# Shaping a minibinder for a bacterial N-acetyltransferase

The target is [ribosomal protein uS5]-alanine N-acetyltransferase from Gammaproteobacteria, or possibly one domain of it.

Target sequence: MRLSRQKLPRLFTDRLQVRLLEPHEADLMVRFRDENRDYLEPWEPLRRPDFFTAGFWEILLRLTIRDFRDGASACFVLLSPDDDEVLGVCNYTNIVRGTFQSCQLGYALAEKHQGKGIMFEALSITNKYMFDDLGLHRIMAGYLPHNERSGRLLERLGFEKEGLARKYLKINGQWEDHQLTSLINDAY

The site centers on a target helix with a hydrophobic patch formed by Phe56, Ile59, Leu60 and Leu63. Charged target residues border it: Arg48 and Asp50 at one end, and Glu58, Arg62, Arg66 and Asp67 along the helix. The binder, an 86-residue minibinder, meets this site mainly through its first and third helices and its C-terminal loop.

Starting binder sequence: GLQEKLKKAFKEAVYLLEKAEREVEEHPEKTSEEKKALAKEARAIADAIQAGVDGGGLITVDEIDDLATVVPRAYMADEYPGRYFF

Computed backbone of the complex, before any changes:
């Protein structure tokens, strides 16, 4: 039984709208995933062919909205201000409350939007939302050690290294070590 | 209209469910008990929706939402930890 419903977030910067994507917008996500398939493949788990279809995303986006309302995740999509392009994603998953008050962060940005500070700008406001609006204490993020761009981004955002997780996730068909980091909400 | 969108969503969910069910059937030793349970739950929901449609009823938003919470999990259960798969 659901005990409450949360209003879906809409966050803005000068050049970004950041929110959950709705099922009728599945084509925007498919375009992002398809156009960036080769660029993202080394850094992500292997994707099934249906991952690149509108039908799959129409169903999956319903789950993401349900999970947000249930307090289980907040899977943000980075949109152009005109709602016509997905630039990337900032996915906060595995929200656990009680004495944990933590979640996990994964993110991806389109190849053509790299090098412009977009992900730093997005994560700055989405991290703030997770801390201030959702009241979390801690955000965890892991990255492949040779993914130096992600390491520098997380460090710049204030994440601190906590250790190496051996063979943490299967990325692009191979079990990979991850450097684990976390960001702590100073207000607690 | 709304019914056409709901019928489309139902069709897409059933398509993904059928793939999950095929994996359970063809590779039972490589599928978790969680995946098997999710696929059974999704099938029960899908069959109830189909029975209502066969009886001349309309598909509801709640029915599709319930199906959508189970089908993608069944489809991806053995590939991603928890809800981390985006």
């Amino acid at each position: 039984m659901r005990l409450s419903r949360q209003k879906l977030p809409r966050l803005f910067t000068d050049r970004l709208q950041v929110r959950l994507l709705e099922p009728h917008e599945a084509d925007l996500m498919v375009r992002f995933r398809d156009e960036n398939r080769d660029y993202l493949e080394p850094w992500e788990p292997l994707r099934r062919p249906d991952f690149f279809t509108a039908g799959f995303w129409e169903i999956l986006l319903r789950l993401t909205i349900r999970d947000f309302r249930d307090g289980a995740s907040a899977c943000f999509v980075l949109l152009s201000p005109d709602d016509d392009e997905v630039l990337g994603v900032c996915n906060y998953t595995n929200i656990v409350r009680g004495t944990f008050q933590s979640c996990q962060l994964g993110y991806a940005l389109a190849e053509k939007h790299q090098g412009k500070g977009i992900m730093f700008e997005a994560l700055s406001i989405t991290n703030k939302y997770m801390f201030d609006d959702l009241g979390l204490h801690r955000i965890m993020a892991g990255y492949l050690p040779h993914n130096e761009r992600s390491g520098r981004l997380l460090e710049r955002l204030g994440f601190e290294k906590e250790g190496l997780a051996r063979k943490y996730l299967k990325i692009n068909g191979q079990w990979e070590d991850h450097q684990l980091t976390s960001l702590i909400n100073d207000a607690y | 209209g709304l019914q056409e969108k709901l019928k489309k969503a139902f069709k897409e969910a059933v398509y993904l469910l059928e793939k999950a069910e095929r994996e359970v059937e063809e590779h039972p030793e490589k599928t978790s008990e969680e995946k098997k349970a999710l696929a059974k739950e999704a099938r029960a929901i899908a069959d109830a929706i189909q029975a209502g449609v066969d009886g001349g009823g309309l598909i509801t938003v709640d029915e599709i939402d319930d199906l959508a919470t189970v089908v993608p999990r069944a489809y991806m259960a053995d590939e991603y930890p928890g809800r981390y798969f985006f």

All structures and outcomes here come from computation, with none measured in an experiment. Each variant is made from, and compared with, the best design so far, called the parent. Mutations are always in the binder.

## 1. What does valine in place of Thr69 do?

The variant ranks about level with the parent, which is kept. Both residues lie against the target's Leu63 and Arg66 from the third helix, and their similar shapes suggest that the hydroxyl matters little. Elsewhere, binder Lys8 loses its salt bridge to target Glu58.

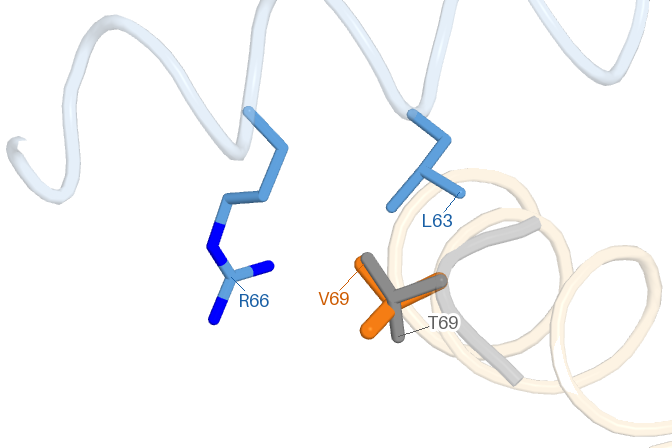
Valine (orange) in place of Thr69 (gray), with target Leu63 and Arg66 (blue). The close-ups each come from a single predicted structure, whose polar contacts are dashed; only those that persist from model to model count as bonds in the text.

## 2. What about methionine in place of Ile64?

Predicted binding is essentially unchanged, and the mutation is set aside. Either side chain rests on target Arg62 from the third helix, so the longer, more flexible methionine finds no new partner.

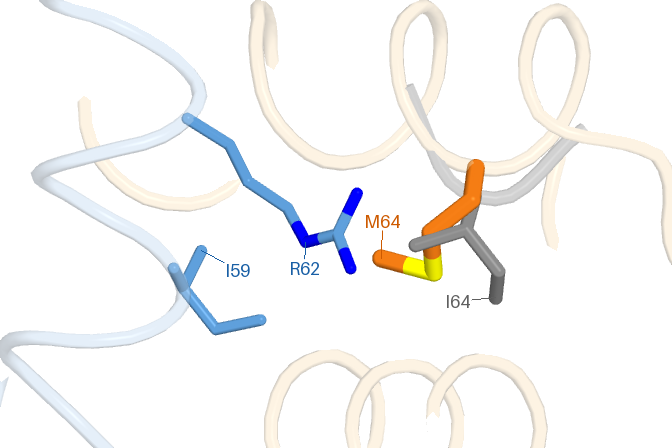
Methionine in place of Ile64, with target Ile59 and Arg62.

## 3. What happens with phenylalanine in place of Glu12 and valine in place of Thr69?

This variant ranks higher and becomes the parent, carrying both mutations forward. In the first helix, Glu12 touches target Gly55 and Ile59, whereas phenylalanine covers Gly55 and Phe56. Val69 keeps threonine's contacts. The binder loses the Lys8 salt bridge to target Glu58 and the Leu16 contact with target Ile59.

Since valine alone makes little difference, the gain probably depends on position 12. It may come from the ring's packing, or from removing a negative charge near the target's acidic Glu58.

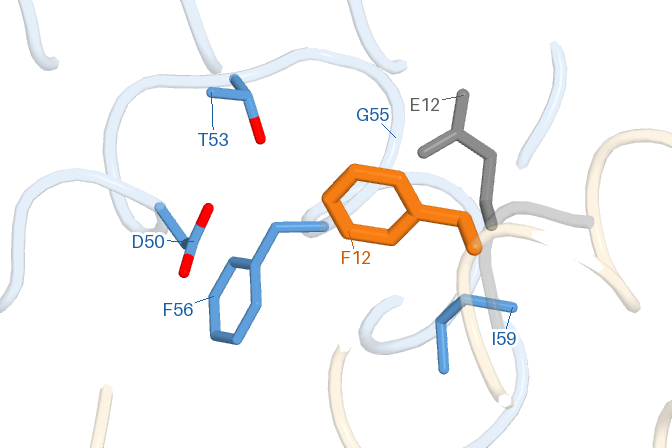
Phenylalanine in place of Glu12, with target Gly55, Phe56 and Ile59.

## 4. How does tryptophan fare in place of both Lys35 and Tyr80?

Predicted binding is weaker, so the parent stays. In the second helix, Trp35 removes a positive charge near target Arg48 but makes no lasting contact. In the loop, Trp80 leans on target Leu169, giving up tyrosine's contact with target Pro45 and its hydrogen bond to the Leu46 backbone. Target Arg48 also trades a salt bridge with binder Glu23 for one with Asp78. Either mutation could be responsible.

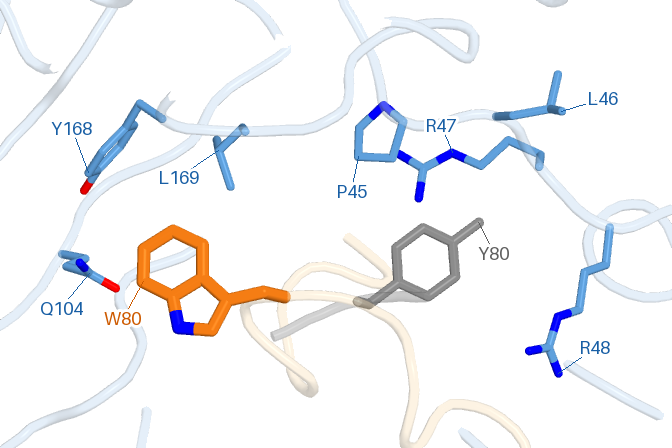
Tryptophan in place of Tyr80, with target Pro45, Leu46, Arg48 and Leu169.

## 5. What comes of methionine in place of Phe85?

The ranking hardly moves, and Phe85 is retained. This loop position exchanges side-chain contact with target Leu60 for a backbone hydrogen bond to target Arg47, perhaps an even trade.

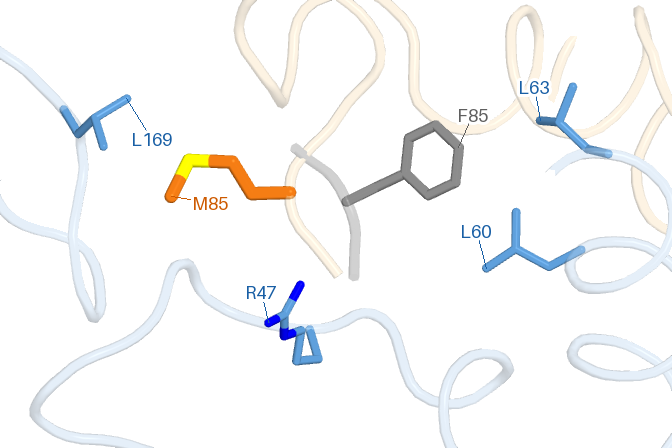
Methionine in place of Phe85, with target Arg47 and Leu60.

## 6. What is the effect of arginine in place of Tyr75?

The variant ranks far lower and is dropped. From the third helix, tyrosine packs against target Arg48, Asp50 and Phe56 and hydrogen-bonds to the first two. Arginine forms a salt bridge with Asp50 and still touches Arg48, but brings a like charge beside it and leaves Phe56. Binder Tyr15 also loses its hold on Asp50. Repulsion and lost aromatic packing probably outweigh the new ion pair.

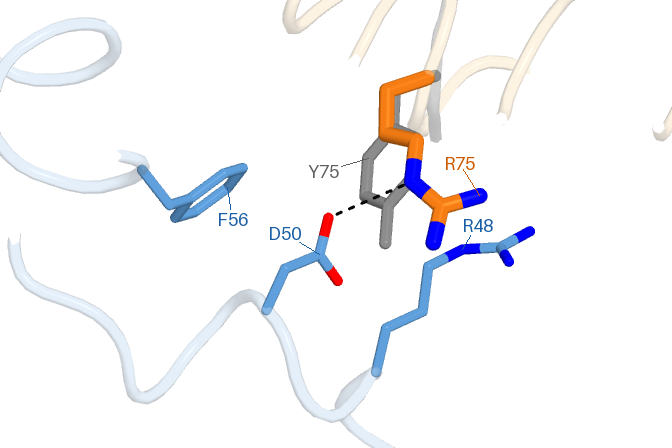
Arginine in place of Tyr75, with target Arg48, Asp50 and Phe56.

## 7. How about tryptophan in place of Asp65?

Predicted binding is much weaker, and Asp65 stays. This third-helix aspartate forms a salt bridge with target Arg62, while tryptophan only lies against it. A large neutral ring appears to be a poor substitute for the charge pairing.

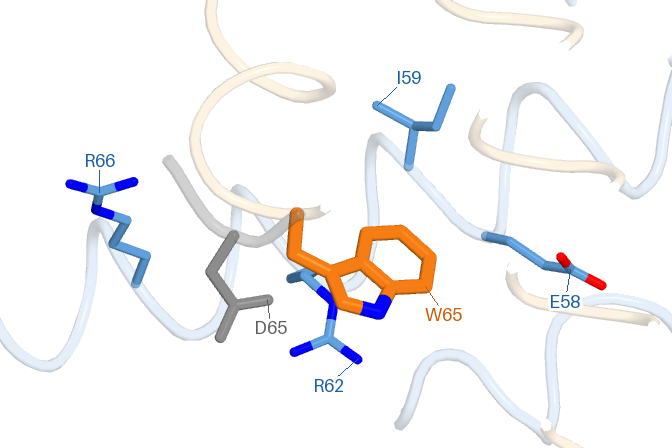
Tryptophan in place of Asp65, with target Glu58, Ile59, Arg62 and Arg66.

## 8. What does methionine in place of Pro72 do?

Predicted binding is stronger, making this variant the new parent. Proline contacts target Ile59, Leu60 and Leu63; methionine keeps these and reaches Phe56 too. Binder Leu16 also regains target Ile59. The flexible nonpolar chain probably fills the hydrophobic patch more completely. Replacing proline, which cannot donate a backbone hydrogen bond, may also steady the third helix.

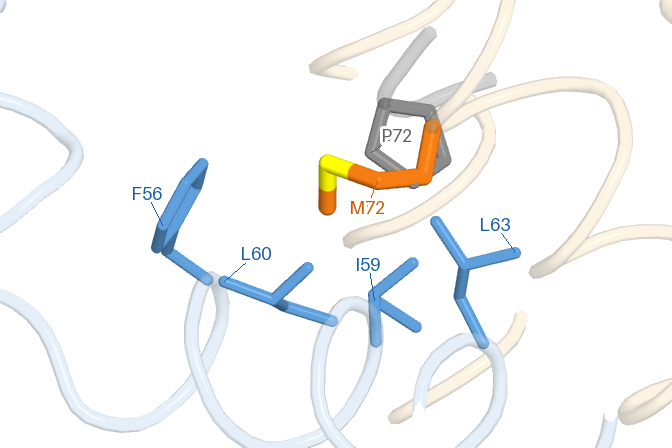
Methionine in place of Pro72, with target Phe56, Ile59, Leu60 and Leu63.

## 9. What happens with glutamate in place of Phe86?

The variant ranks about the same and is not adopted. The terminal phenylalanine nestles against target Leu60, Thr64, Cys75 and Asn91, and its backbone hydrogen-bonds to target Arg33. Glutamate has only a backbone hydrogen bond to target Arg47. Binder Phe85 takes over the contacts with Leu60, Thr64 and Cys75, which may compensate.

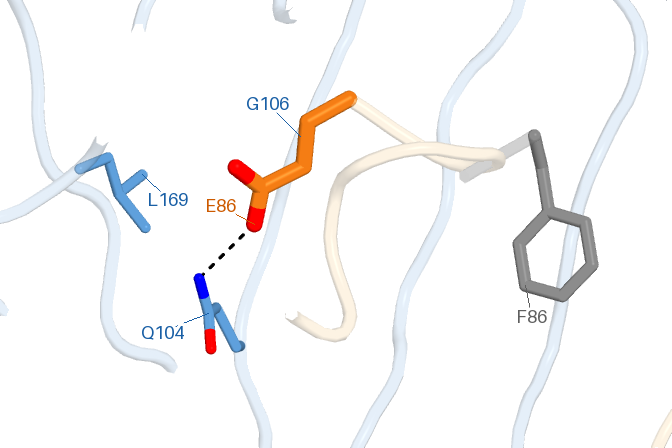
Glutamate in place of Phe86, with the old binder laid onto the new pose and target Gln104, Gly106 and Leu169 shown.

## 10. How does leucine fare in place of Val69?

It ranks far below the parent, so valine remains. Leucine still touches target Leu63 and Arg66, but binder Ala68 loses contact with target Ile59, and binder Arg73 with target Leu63. The larger side chain may keep the third helix from seating closely.

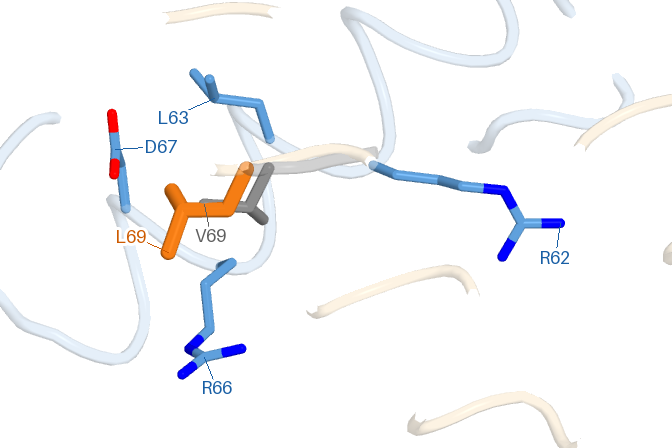
Leucine in place of Val69, with target Arg62, Leu63, Arg66 and Asp67.

## 11. What about alanine in place of Phe85?

There is little change in predicted binding, and the parent stands. Here Phe85 only grazes target Arg47, and alanine has no consistent partner, so removing the ring seems to cost little.

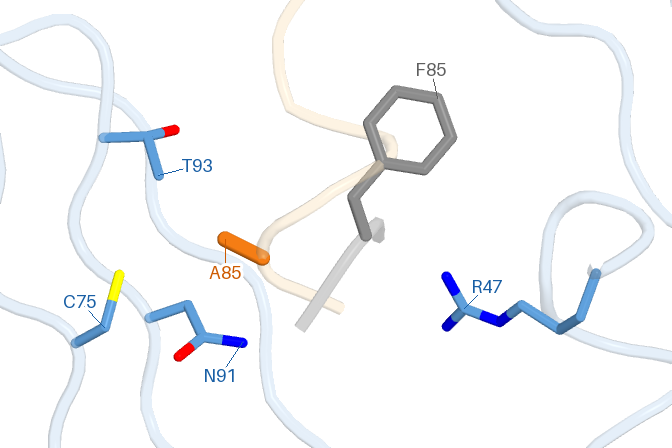
Alanine in place of Phe85, with target Arg47, Cys75, Asn91 and Thr93.

## 12. What comes of threonine in place of Leu6 and serine in place of Lys19?

The pair ranks alongside the parent, and neither is kept. Both sit in the first helix, where position 6 has no stable target contact before or after. Ser19 gives up lysine's salt bridge to target Asp50 and just brushes Arg48. New contacts may offset this: binder Arg73, Arg83 and Phe85 engage target Asp70, Leu46 and Leu60, respectively.

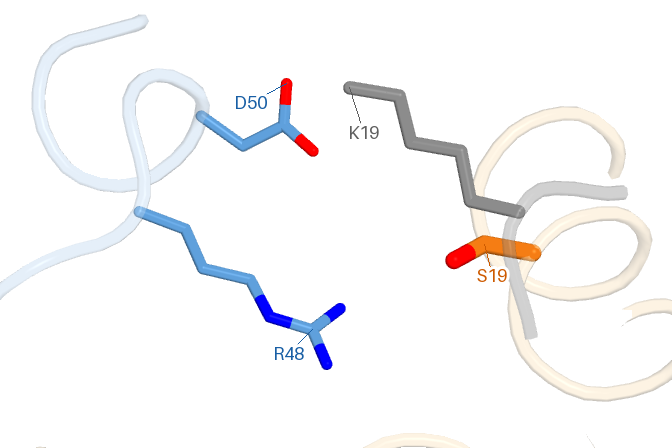
Serine in place of Lys19, with target Arg48 and Asp50.

## 13. What do asparagine in place of Phe12 and glutamate in place of Met76 do?

Predicted binding holds about steady, leaving the parent unchanged. Asn12 keeps the contact with target Gly55, swaps Phe56 for Ile59, and hydrogen-bonds to Glu58. Position 76, in the third helix, only skims the hydrophobic patch with either residue. Although the mutations are not tested separately, the result suggests that a neutral polar residue can stand in for the ring at position 12.

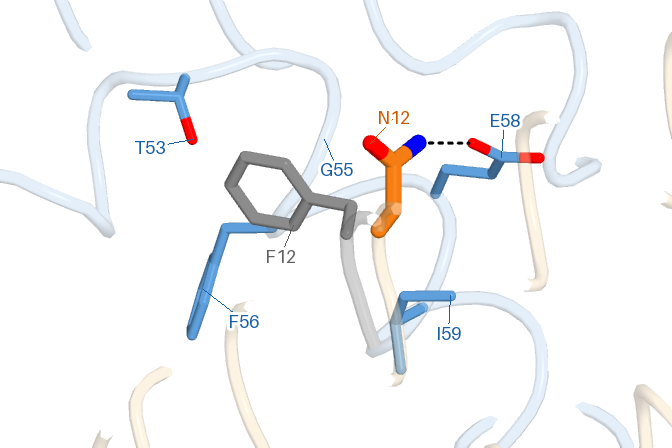
Asparagine in place of Phe12, with target Gly55, Phe56, Glu58 and Ile59.

## 14. What is the effect of methionine in place of Val69?

The variant ranks lower and is discarded. Methionine touches target Leu63 and Arg66 as valine does, and the binder's loop even gains contacts through Tyr84 and Phe85. The contacts do not explain the decline, though a long side chain may fit this spot less well.

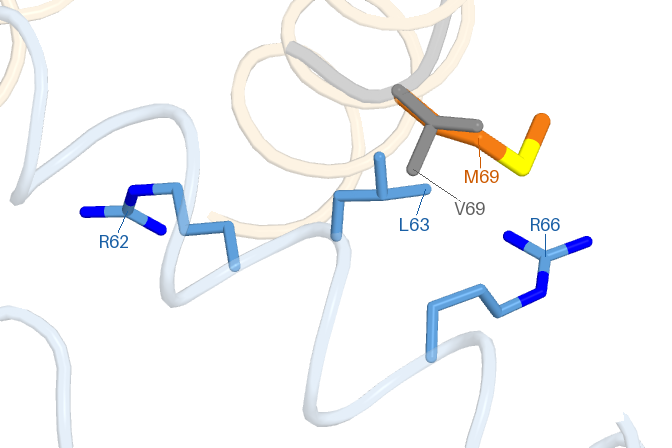
Methionine in place of Val69, with target Arg62, Leu63 and Arg66.

## 15. How about glutamate in place of Ala9 and glutamine in place of Val69?

Together they weaken predicted binding, and neither goes forward. In the first helix, Ala9 scarcely reaches the target, while glutamate pairs with target Arg62 but sits near the like-charged Glu58. Gln69 keeps valine's partners and adds a hydrogen bond to target Arg66. Binder Leu16 loses target Phe56. Repulsion at position 9, extra length at 69, or both may outweigh the new polar bonds.

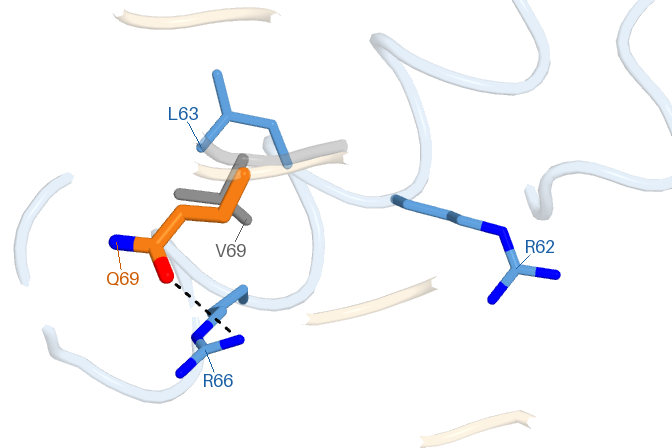
Glutamine in place of Val69, with target Arg62, Leu63 and Arg66.

## 16. What happens with lysine in place of Glu23 and isoleucine in place of Phe86?

The ranking is much the same, so the parent is retained. In the first helix, Lys23 turns a salt bridge with target Arg48 into a meeting of like charges. Ile86 keeps the backbone bond to target Arg33 and the contact with Leu60, but trades Thr64, Cys75 and Asn91 for Trp57. Binder Arg83 gains contact with target Asp67. Unless these effects cancel, the Glu23 salt bridge seems dispensable.

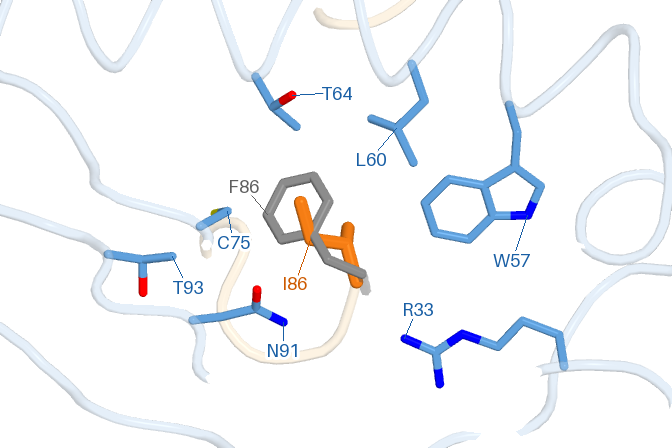
Isoleucine in place of Phe86, with target Arg33, Trp57, Leu60, Thr64, Cys75 and Asn91.

## 17. How do glutamate in place of Asp66 and histidine in place of Tyr84 fare?

Predicted binding barely shifts, and the pair is set aside. In the third helix, Glu66 loses aspartate's salt bridge to target Arg66. In the loop, where Tyr84 has no regular partner, histidine makes a backbone hydrogen bond to target Asn91 and touches Leu105 and Gly106. Binder Arg73 also pairs with target Asp70, so gains and losses may balance.

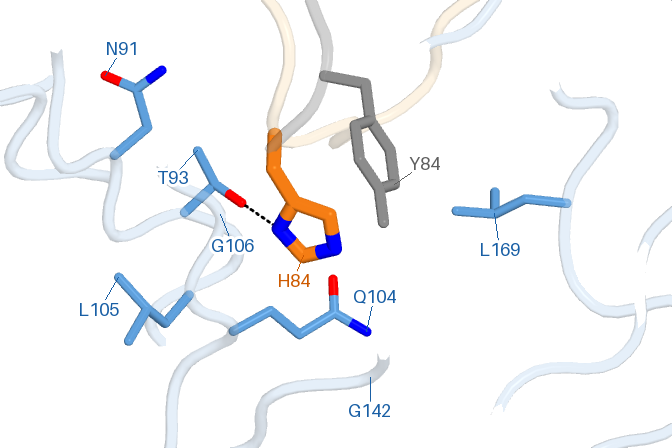
Histidine in place of Tyr84, with target Asn91, Leu105 and Gly106.

## What does this target want from a binder?

The best design is variant 8, with phenylalanine in place of Glu12, valine in place of Thr69 and methionine in place of Pro72. It ranks far higher than the starting design, and its interface is predicted with confidence.

Final binder sequence: GLQEKLKKAFKFAVYLLEKAEREVEEHPEKTSEEKKALAKEARAIADAIQAGVDGGGLITVDEIDDLAVVVMRAYMADEYPGRYFF

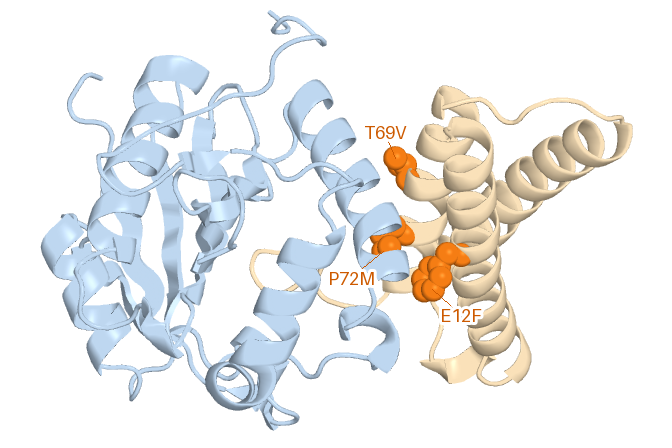
The final complex, with the target in pale blue, the binder in pale orange and side chains that differ from the start as orange spheres.

The predictions favor nonpolar cover for the target's Phe56, Ile59, Leu60 and Leu63, supplied by a flexible methionine at binder position 72 together with Leu16 and Ala68. At position 69 they favor a small, beta-branched residue such as valine or threonine. Position 12 appears to prefer an uncharged side chain, either phenylalanine or asparagine, to glutamate.

At the charged border, they favor keeping binder Asp65 paired with target Arg62, and binder Tyr75 spanning target Arg48, Asp50 and Phe56. The salt bridges from binder positions 19, 23 and 66 look more negotiable, though each is changed only alongside another mutation. Binder positions 84 to 86 tolerate varied side chains.

The predictions argue against longer side chains at position 69, arginine at 75, a bulky neutral ring at 65, and tryptophans at 35 and 80 together. On this surface, they favor preserving a close fit over adding a polar bond at its expense.